Side-chain swaps in a minibinder for a DUF3750 protein

The starting design is a 63-residue, three-helix minibinder that sits mostly against the loops of a DUF3750 domain-containing protein from Pirellulaceae.

Target: MTAEAVTVELWAARLPGPFRFAEHCWLLIRRGDQCDRWEVWQDADFGGESWGHLHRNLMAPTAGIRNHPAYFLHRWCDHEAARIAIRTDAAPDSYPWCRTYRYVPGPNSNTFVQWCLEDRYRLSWRSVGAGYARRMRKDGSKQGWGKQ

Starting binder: MISLSTLLKALKYMFKIFKELRKDDDITDEFLKEVMRNFYDFFKKNFDDDDDDDDFEDFFFFI

The two are predicted to dock like this:
Amino acid sequence: MTAEAVTVELWAARLPGPFRFAEHCWLLIRRGDQCDRWEVWQDADFGGESWGHLHRNLMAPTAGIRNHPAYFLHRWCDHEAARIAIRTDAAPDSYPWCRTYRYVPGPNSNTFVQWCLEDRYRLSWRSVGAGYARRMRKDGSKQGWGKQ
Amino acid sequence: MISLSTLLKALKYMFKIFKELRKDDDITDEFLKEVMRNFYDFFKKNFDDDDDDDDFEDFFFFI
């Protein structure tokens, strides 16, 4: 309780150039004075702590993309934040696509964020690739094999 | 050289992305229009100013 006060925030920035219709999302996990930025990028093992395309603290918490500022989308506190944080902290071992990246149809940066959030928040349609995680959650028993 | 090959690479990526987006049944016509508007604006801008490299080169870095 006292040592596990945690807040999770969802942030985004628009992609540059012709892709400014789209968002790149990431999560901030705040525990006391600590803030961890979790995201996926196309570059693998680039900096910060990295597990393939998955990065922790590659960029400052509210750093945007080039000339596109970061913007806040949602915050979770209490029980929900703790659940998201536990899943996100386990991502290096449990996220299926640390070493696979395709902007469309996914898995991409928004695939990761939607995977962490499960059904707690539906990323906007600007978050290209977010639906990939939901499809794979359904397809954890293989697509169509028992559900026709 | 750099501008032509970069332009062709951009066209290939944009068409590939557009094709994949069209396969998604949840994508609205409104969103597809925005995608096409952004592509059109990008090419129109780069057709008028060949030195606008921050839009061109940045998107390849993030895609």
């Amino acid at each position: 309780m006292t040592a596990e006060a945690v807040t999770v925030e969802l942030w985004a920035a628009r992609l540059p150039g012709p892709f400014r219709f789209a968002e790149h999302c990431w999560l901030l996990i705040r525990r006391g004075d600590q803030c961890d930025r979790w995201e996926v990028w196309q570059d693998a093992d680039f900096g910060g702590e990295s597990w393939g395309h998955l990065h922790r603290n590659l960029m400052a918490p509210t750093a945007g993309i080039r000339n596109h500022p970061a913007y806040f989308l949602h915050r979770w506190c209490d029980h929900e934040a703790a659940r998201i944080a536990i899943r996100t902290d386990a991502a290096p071992d449990s996220y299926p696509w640390c070493r696979t990246y395709r902007y469309v149809p996914g898995p991409n940066s928004n695939t990761f964020v939607q995977w962490c959030l499960e059904d707690r928040y539906r990323l906007s349609w600007r978050s290209v690739g977010a639906g990939y995680a939901r499809r794979m959650r359904k397809d954890g028993s293989k697509q169509g094999w028992g559900k026709q | 050289m750099i501008s032509l090959s970069t332009l062709l690479k951009a066209l290939k990526y944009m068409f590939k992305i557009f094709k994949e987006l069209r396969k998604d049944d949840d994508i609205t016509d409104e969103f597809l229009k925005e995608v096409m508007r952004n592509f059109y604006d990008f090419f129109k801008k780069n057709f008028d100013d060949d030195d606008d490299d921050d839009d061109f080169e940045d998107f390849f870095f993030f895609i």

All three helices gather around the target loop from Pro16 to Phe21, with binder Ile17, Phe39 and Phe59 meeting target Phe19. Binder Glu34, Asp41 and Asp58 form salt bridges with target Arg126, Arg20 and Arg66, respectively.

All structures and binding effects here are computed predictions, not experimental findings. Each mutant is built from and compared with the reference, the best design so far.

Problem: What happens to binding when the binder carries E20D and D41E?

Solution: Predicted binding deteriorates. In the reference, binder Glu20 in helix 1 rests on target Val104, and Asp41 in helix 2 pairs with target Arg20. Both swaps keep the charge but alter its reach. The mutant cannot be placed reliably, and neither swap can be singled out.

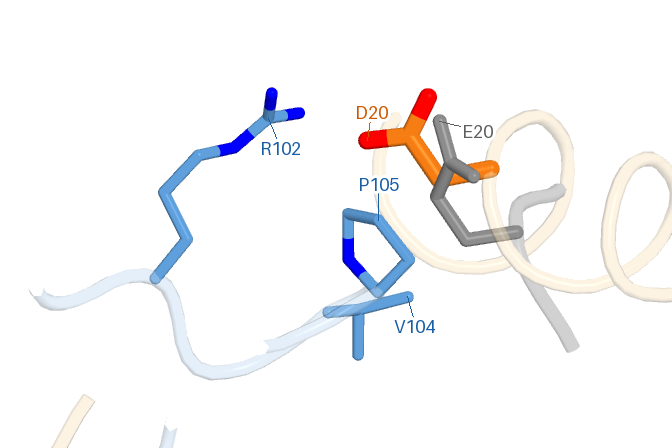
E20D near target Arg102, Val104 and Pro105, with the old side chain gray, the new one orange and target residues blue. Dashes in these pictures mark polar contacts in a single prediction; only those that persist from model to model count as bonds in the text.

Problem: Does binding survive F59Y intact?

Solution: Yes, and it is predicted to improve. This helix 3 ring keeps target Pro16, Pro18 and Phe19 and adds Gly17, suggesting that tyrosine covers the loop more fully. Binder Phe60 also gains a backbone hydrogen bond to target Gln42. This mutant becomes the reference.

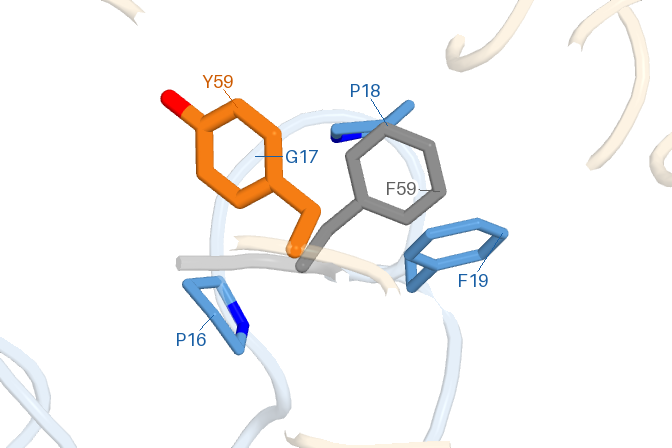
F59Y beside target Pro16, Gly17, Pro18 and Phe19.

Problem: Does I27F damage binding to the target?

Solution: It does; modelled binding suffers badly. Ile27, in a binder loop, leans on target Trp125, whereas phenylalanine finds no lasting partner. The rigid ring may not fit where the smaller, branched side chain does.

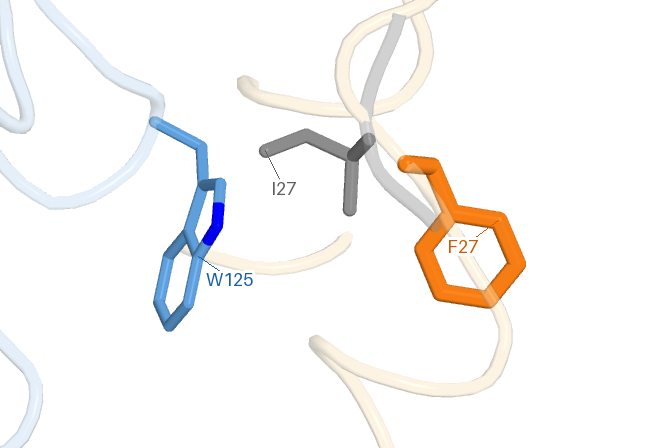
I27F with target Trp125.

Problem: Would a mutant with E20D and Y59L bind more weakly than the reference, or more strongly?

Solution: More weakly, the prediction says. Binder Asp20 keeps target Val104 and Pro105 and adds a salt bridge to Arg135, but binder Leu59 gives up target Gly17 and Phe19. Losing the ring's broad surface is a plausible cause, though the swaps are not separated.

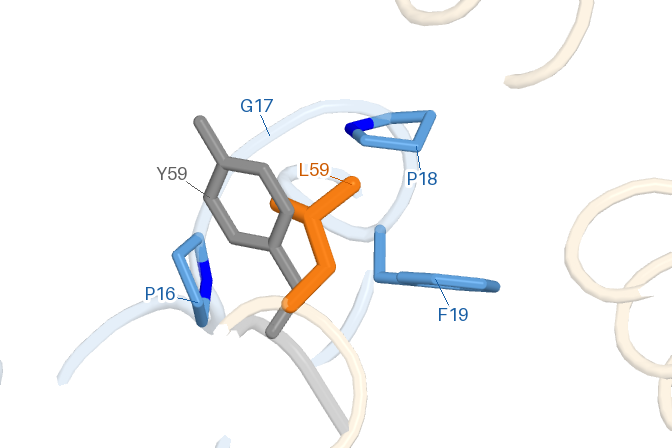
Y59L with the target stretch from Pro16 to Phe19.

Problem: How does F60V look for binding?

Solution: Promising: computed binding improves. In helix 3, valine retains both the contact with target Phe19 and the backbone hydrogen bond to Gln42. Binder Phe56 now reaches target Phe19, and binder Asn38 reaches target Pro18, so a smaller residue may let the helices settle. F60V joins the reference.

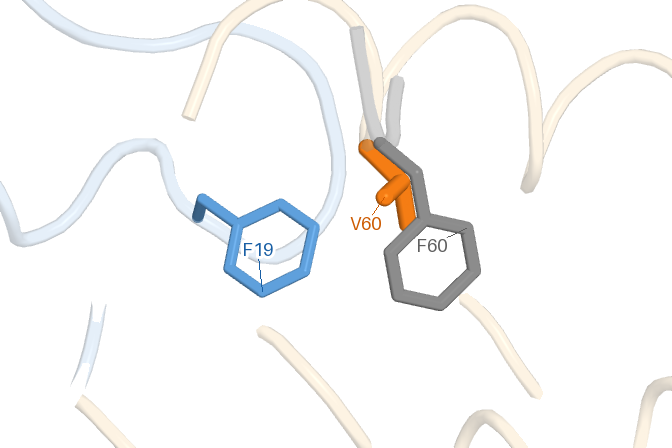
F60V next to target Phe19.

Problem: What effect do D26P and N38G have on affinity?

Solution: Predicted affinity falls sharply. In the binder loop, Pro26 loses aspartate's salt bridge to target Arg122 and its contact with Trp125. In helix 2, Asn38 lies against target Pro18, Arg20 and Phe21, while glycine only grazes the first two and may loosen the helix. Either swap could be responsible.

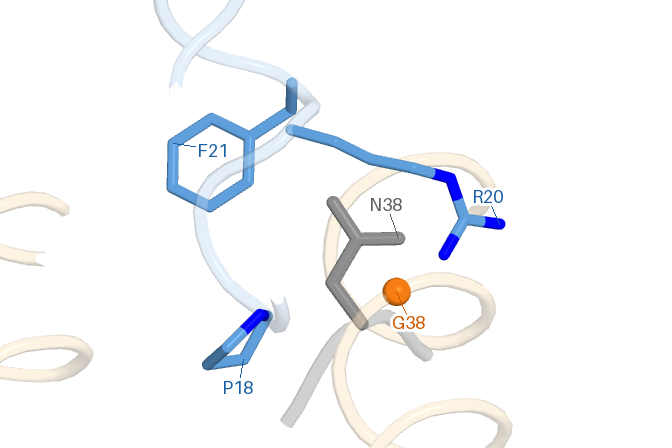
N38G with target Pro18, Arg20 and Phe21.

Problem: What happens when the binder carries F39H?

Solution: Binding is expected to deteriorate greatly. Phe39 in helix 2 nestles among target Pro18, Phe19 and Phe21. Histidine is smaller and more polar, probably a poor match for this greasy patch, though there is no dependable structure of the mutant complex to confirm it.

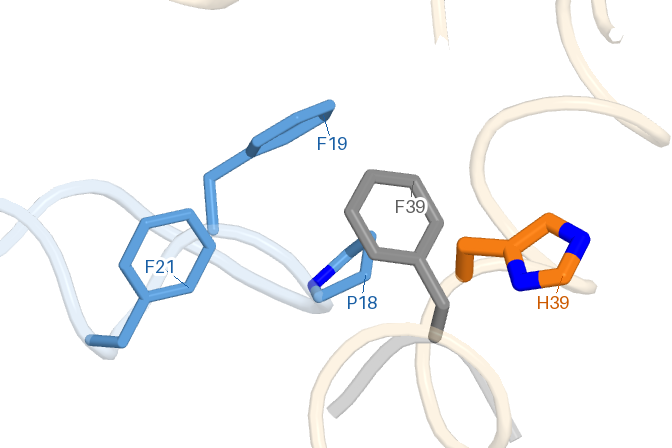
F39H with target Pro18, Phe19 and Phe21.

Problem: Does binding come through E20M intact?

Solution: No, it weakens severely in the prediction. In the current reference, binder Glu20 touches target Val104 and Pro105 and pairs with Arg135. Neutral methionine cannot make that salt bridge, which may explain the drop, but how the mutant sits is uncertain.

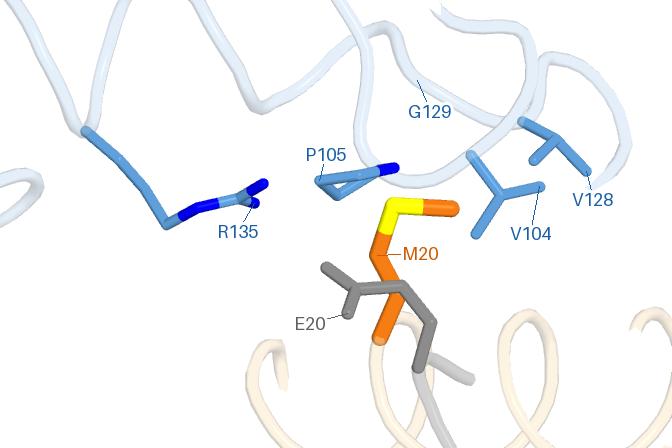
E20M with target residues including Val104, Pro105 and Arg135.

Problem: Do V35I and N38A damage binding?

Solution: They do; predicted binding suffers. Ile35 in helix 2 keeps target Phe21 and adds Trp125. Binder Ala38 holds target Arg20, now with a backbone hydrogen bond, but lets go of Pro18 and Phe21. Thinner coverage of that loop may outweigh the gains, although neither swap is tested alone.

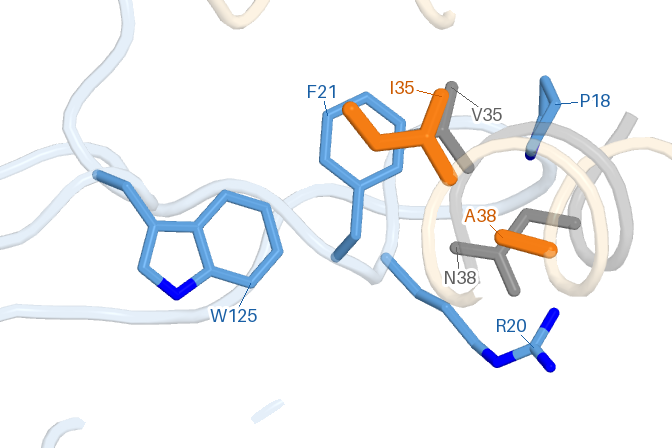
N38A and V35I with target Pro18, Arg20, Phe21 and Trp125.

Problem: Would D24V with D26E bind more weakly or more strongly than the reference?

Solution: Far more weakly, by the model's estimate. In the reference, binder Asp24 brushes target Trp125, while Asp26 rests on it and pairs with target Arg122. Removing one charge and lengthening the other side chain might upset this binder loop, but the mutant has no trustworthy placement.

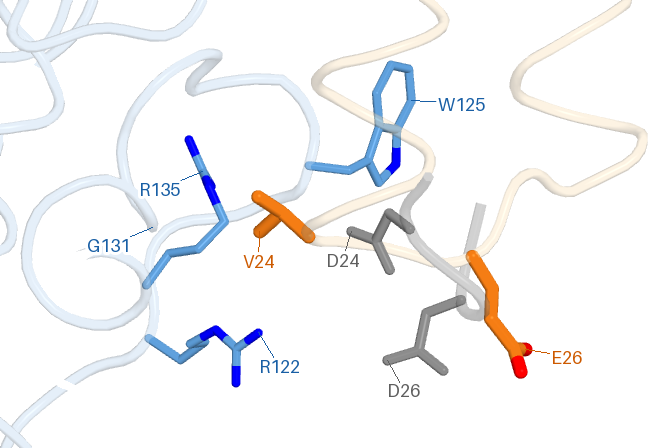
D24V and D26E with target Arg122, Trp125, Gly131 and Arg135.

Problem: How does F62L look for binding?

Solution: Poor; modelled binding deteriorates. Phe62 in helix 3 spans target Pro16, Ile65 and Arg66. Leucine stays hydrophobic but misses Ile65, suggesting that this spot needs the ring's reach.

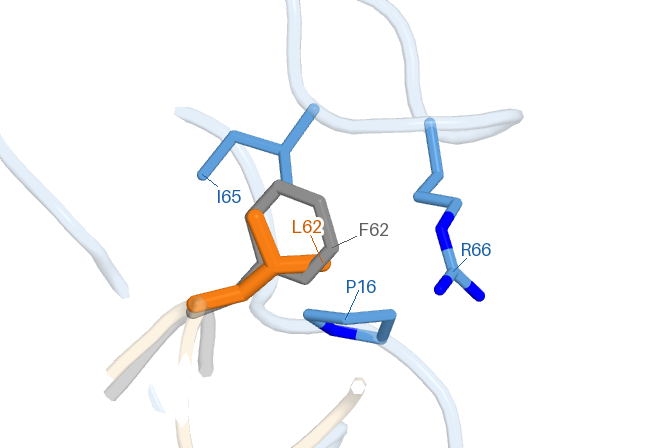
F62L with target Pro16, Ile65 and Arg66.

Problem: How does N38I affect affinity?

Solution: Computed affinity drops steeply, and the model cannot settle on a bound arrangement. Binder Asn38 fits against target Pro18, Arg20 and Phe21. Branched, nonpolar isoleucine may lack the shape or polarity that this position needs.

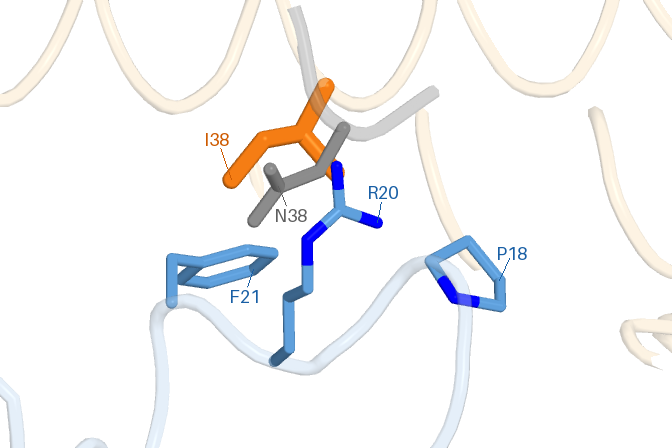
N38I with target Pro18, Arg20 and Phe21.

Problem: What happens to binding with K16E and F61A?

Solution: Predicted binding improves greatly. In helix 1, Lys16 only skims target Val104, whereas glutamate sits against it. In helix 3, Phe61 contacts target Asp43, while alanine just brushes Gln42. Extra negative charge may suit this arginine-rich site, and a ring beside aspartate may offer little, but the credit belongs to the pair. Both swaps enter the reference.

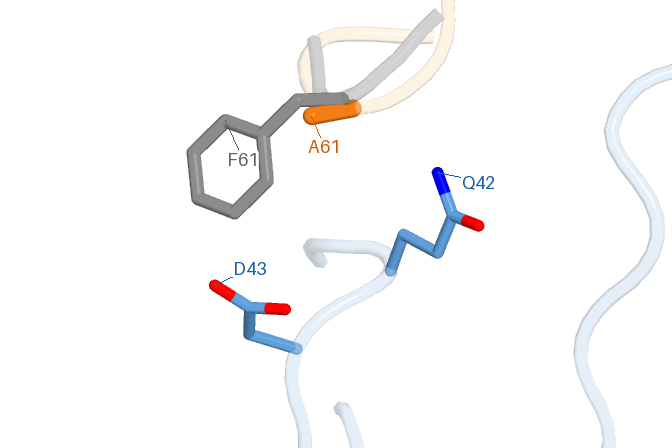
F61A near target Gln42 and Asp43.

Problem: Does binding survive F31N and N38S intact?

Solution: No, it is expected to weaken. Phe31 in helix 2 covers target Trp125 and Arg126; asparagine keeps Trp125 and hydrogen bonds to it, but loses Arg126. Binder Ser38 retains target Arg20 while dropping Pro18 and Phe21. Either loss of packing could matter.

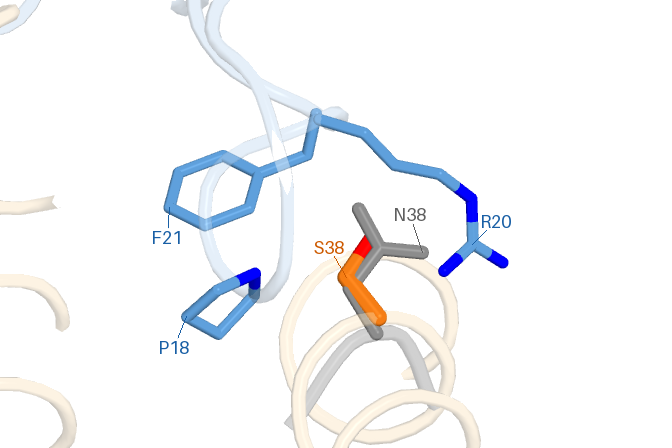
N38S with target Pro18, Arg20 and Phe21.

Problem: Do K45E and I63F harm binding?

Solution: They do; predicted binding suffers heavily. Glu45 in helix 2 pairs with target Arg20, where lysine has no stable partner. At the binder's tip, Phe63 keeps isoleucine's contacts with target Leu15, Phe19, Tyr101 and Tyr103 and adds Ala22, Ser109 and Val128. These gains don't explain the result, though binder Ile27 and Thr28 do come away from target Trp125.

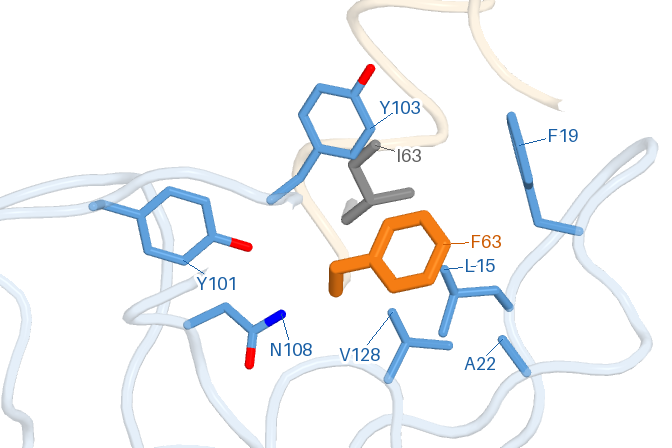
I63F with target residues including Leu15, Phe19, Ala22, Tyr103 and Val128.

Problem: Would F31N alone bind more weakly than the reference, or more strongly?

Solution: More weakly, as modelled. Binder Asn31 again hydrogen bonds to target Trp125 and loses Arg126, while binder Ile27 and Thr28 slip off that tryptophan. The polar bond apparently cannot replace the packing around phenylalanine.

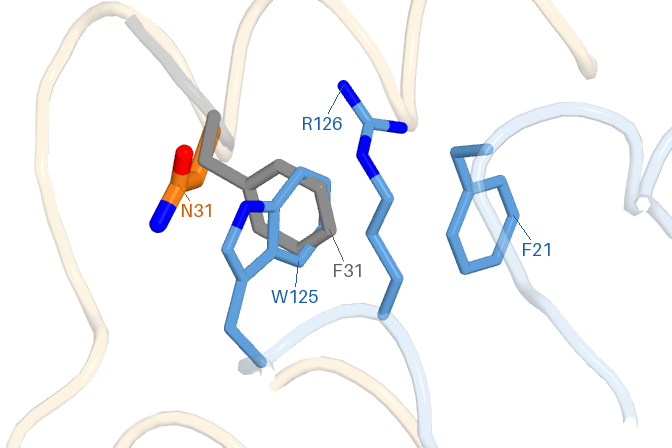
F31N with target Phe21, Trp125 and Arg126.

Problem: How does D26V look for binding?

Solution: Very poor; predicted binding falls a long way. Binder Val26 presses on target Trp125, which Asp26 only grazes in this reference. However, binder Ile27 loses that tryptophan and binder Glu20 loses target Val104, so the local gain may come at the cost of the wider fit.

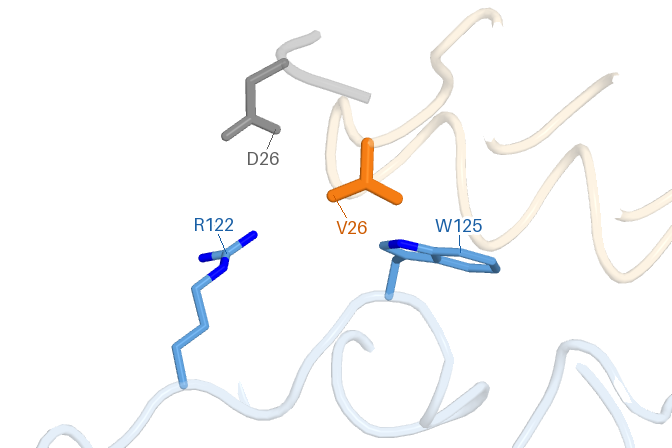
D26V with target Arg122 and Trp125, the old binder laid onto the new pose.

The best design overall carries K16E, F59Y, F60V and F61A. It is predicted to bind far better than the start, and its interface is modelled with confidence.

Final binder: MISLSTLLKALKYMFEIFKELRKDDDITDEFLKEVMRNFYDFFKKNFDDDDDDDDFEDYVAFI

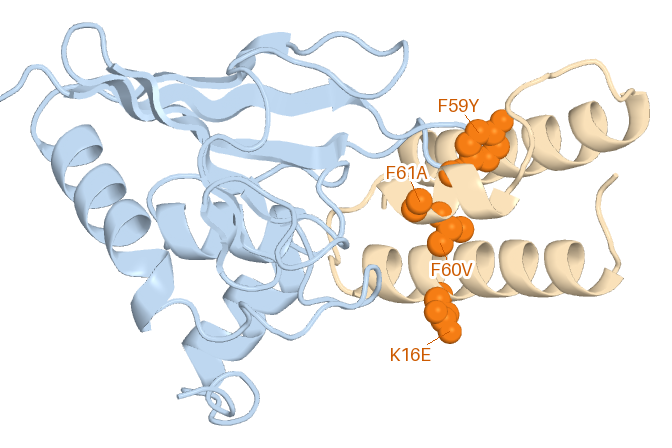
The final complex, with the target pale blue, the binder pale orange and side chains that differ from the start as orange spheres.

The predictions favor a binder that wraps the target's Pro16 to Phe21 loop in well-fitted rings: phenylalanine at binder positions 39 and 62, and tyrosine at 59. Binder Asn38 is worth keeping beside them, since every mutant that replaces it fares worse. Smaller residues suit binder position 60, as valine, and 61, as alanine in combination with Glu16.

Around target Trp125, the predictions favor hydrophobic Ile27 and Phe31 on the binder, with aspartate kept at 26. The target's arginines call for acidic partners: in the final design, binder Glu20, Asp24, Glu34 and Asp41 pair with target Arg135, Arg122, Arg126 and Arg20, respectively.

The changes to avoid are polar replacements for binder Phe31 or Phe39, hydrophobic replacements for Glu20, Asp26 or Asn38, and a bulky ring at 27. New contacts at one position can coincide with losses elsewhere, so each swap is best judged across the whole interface.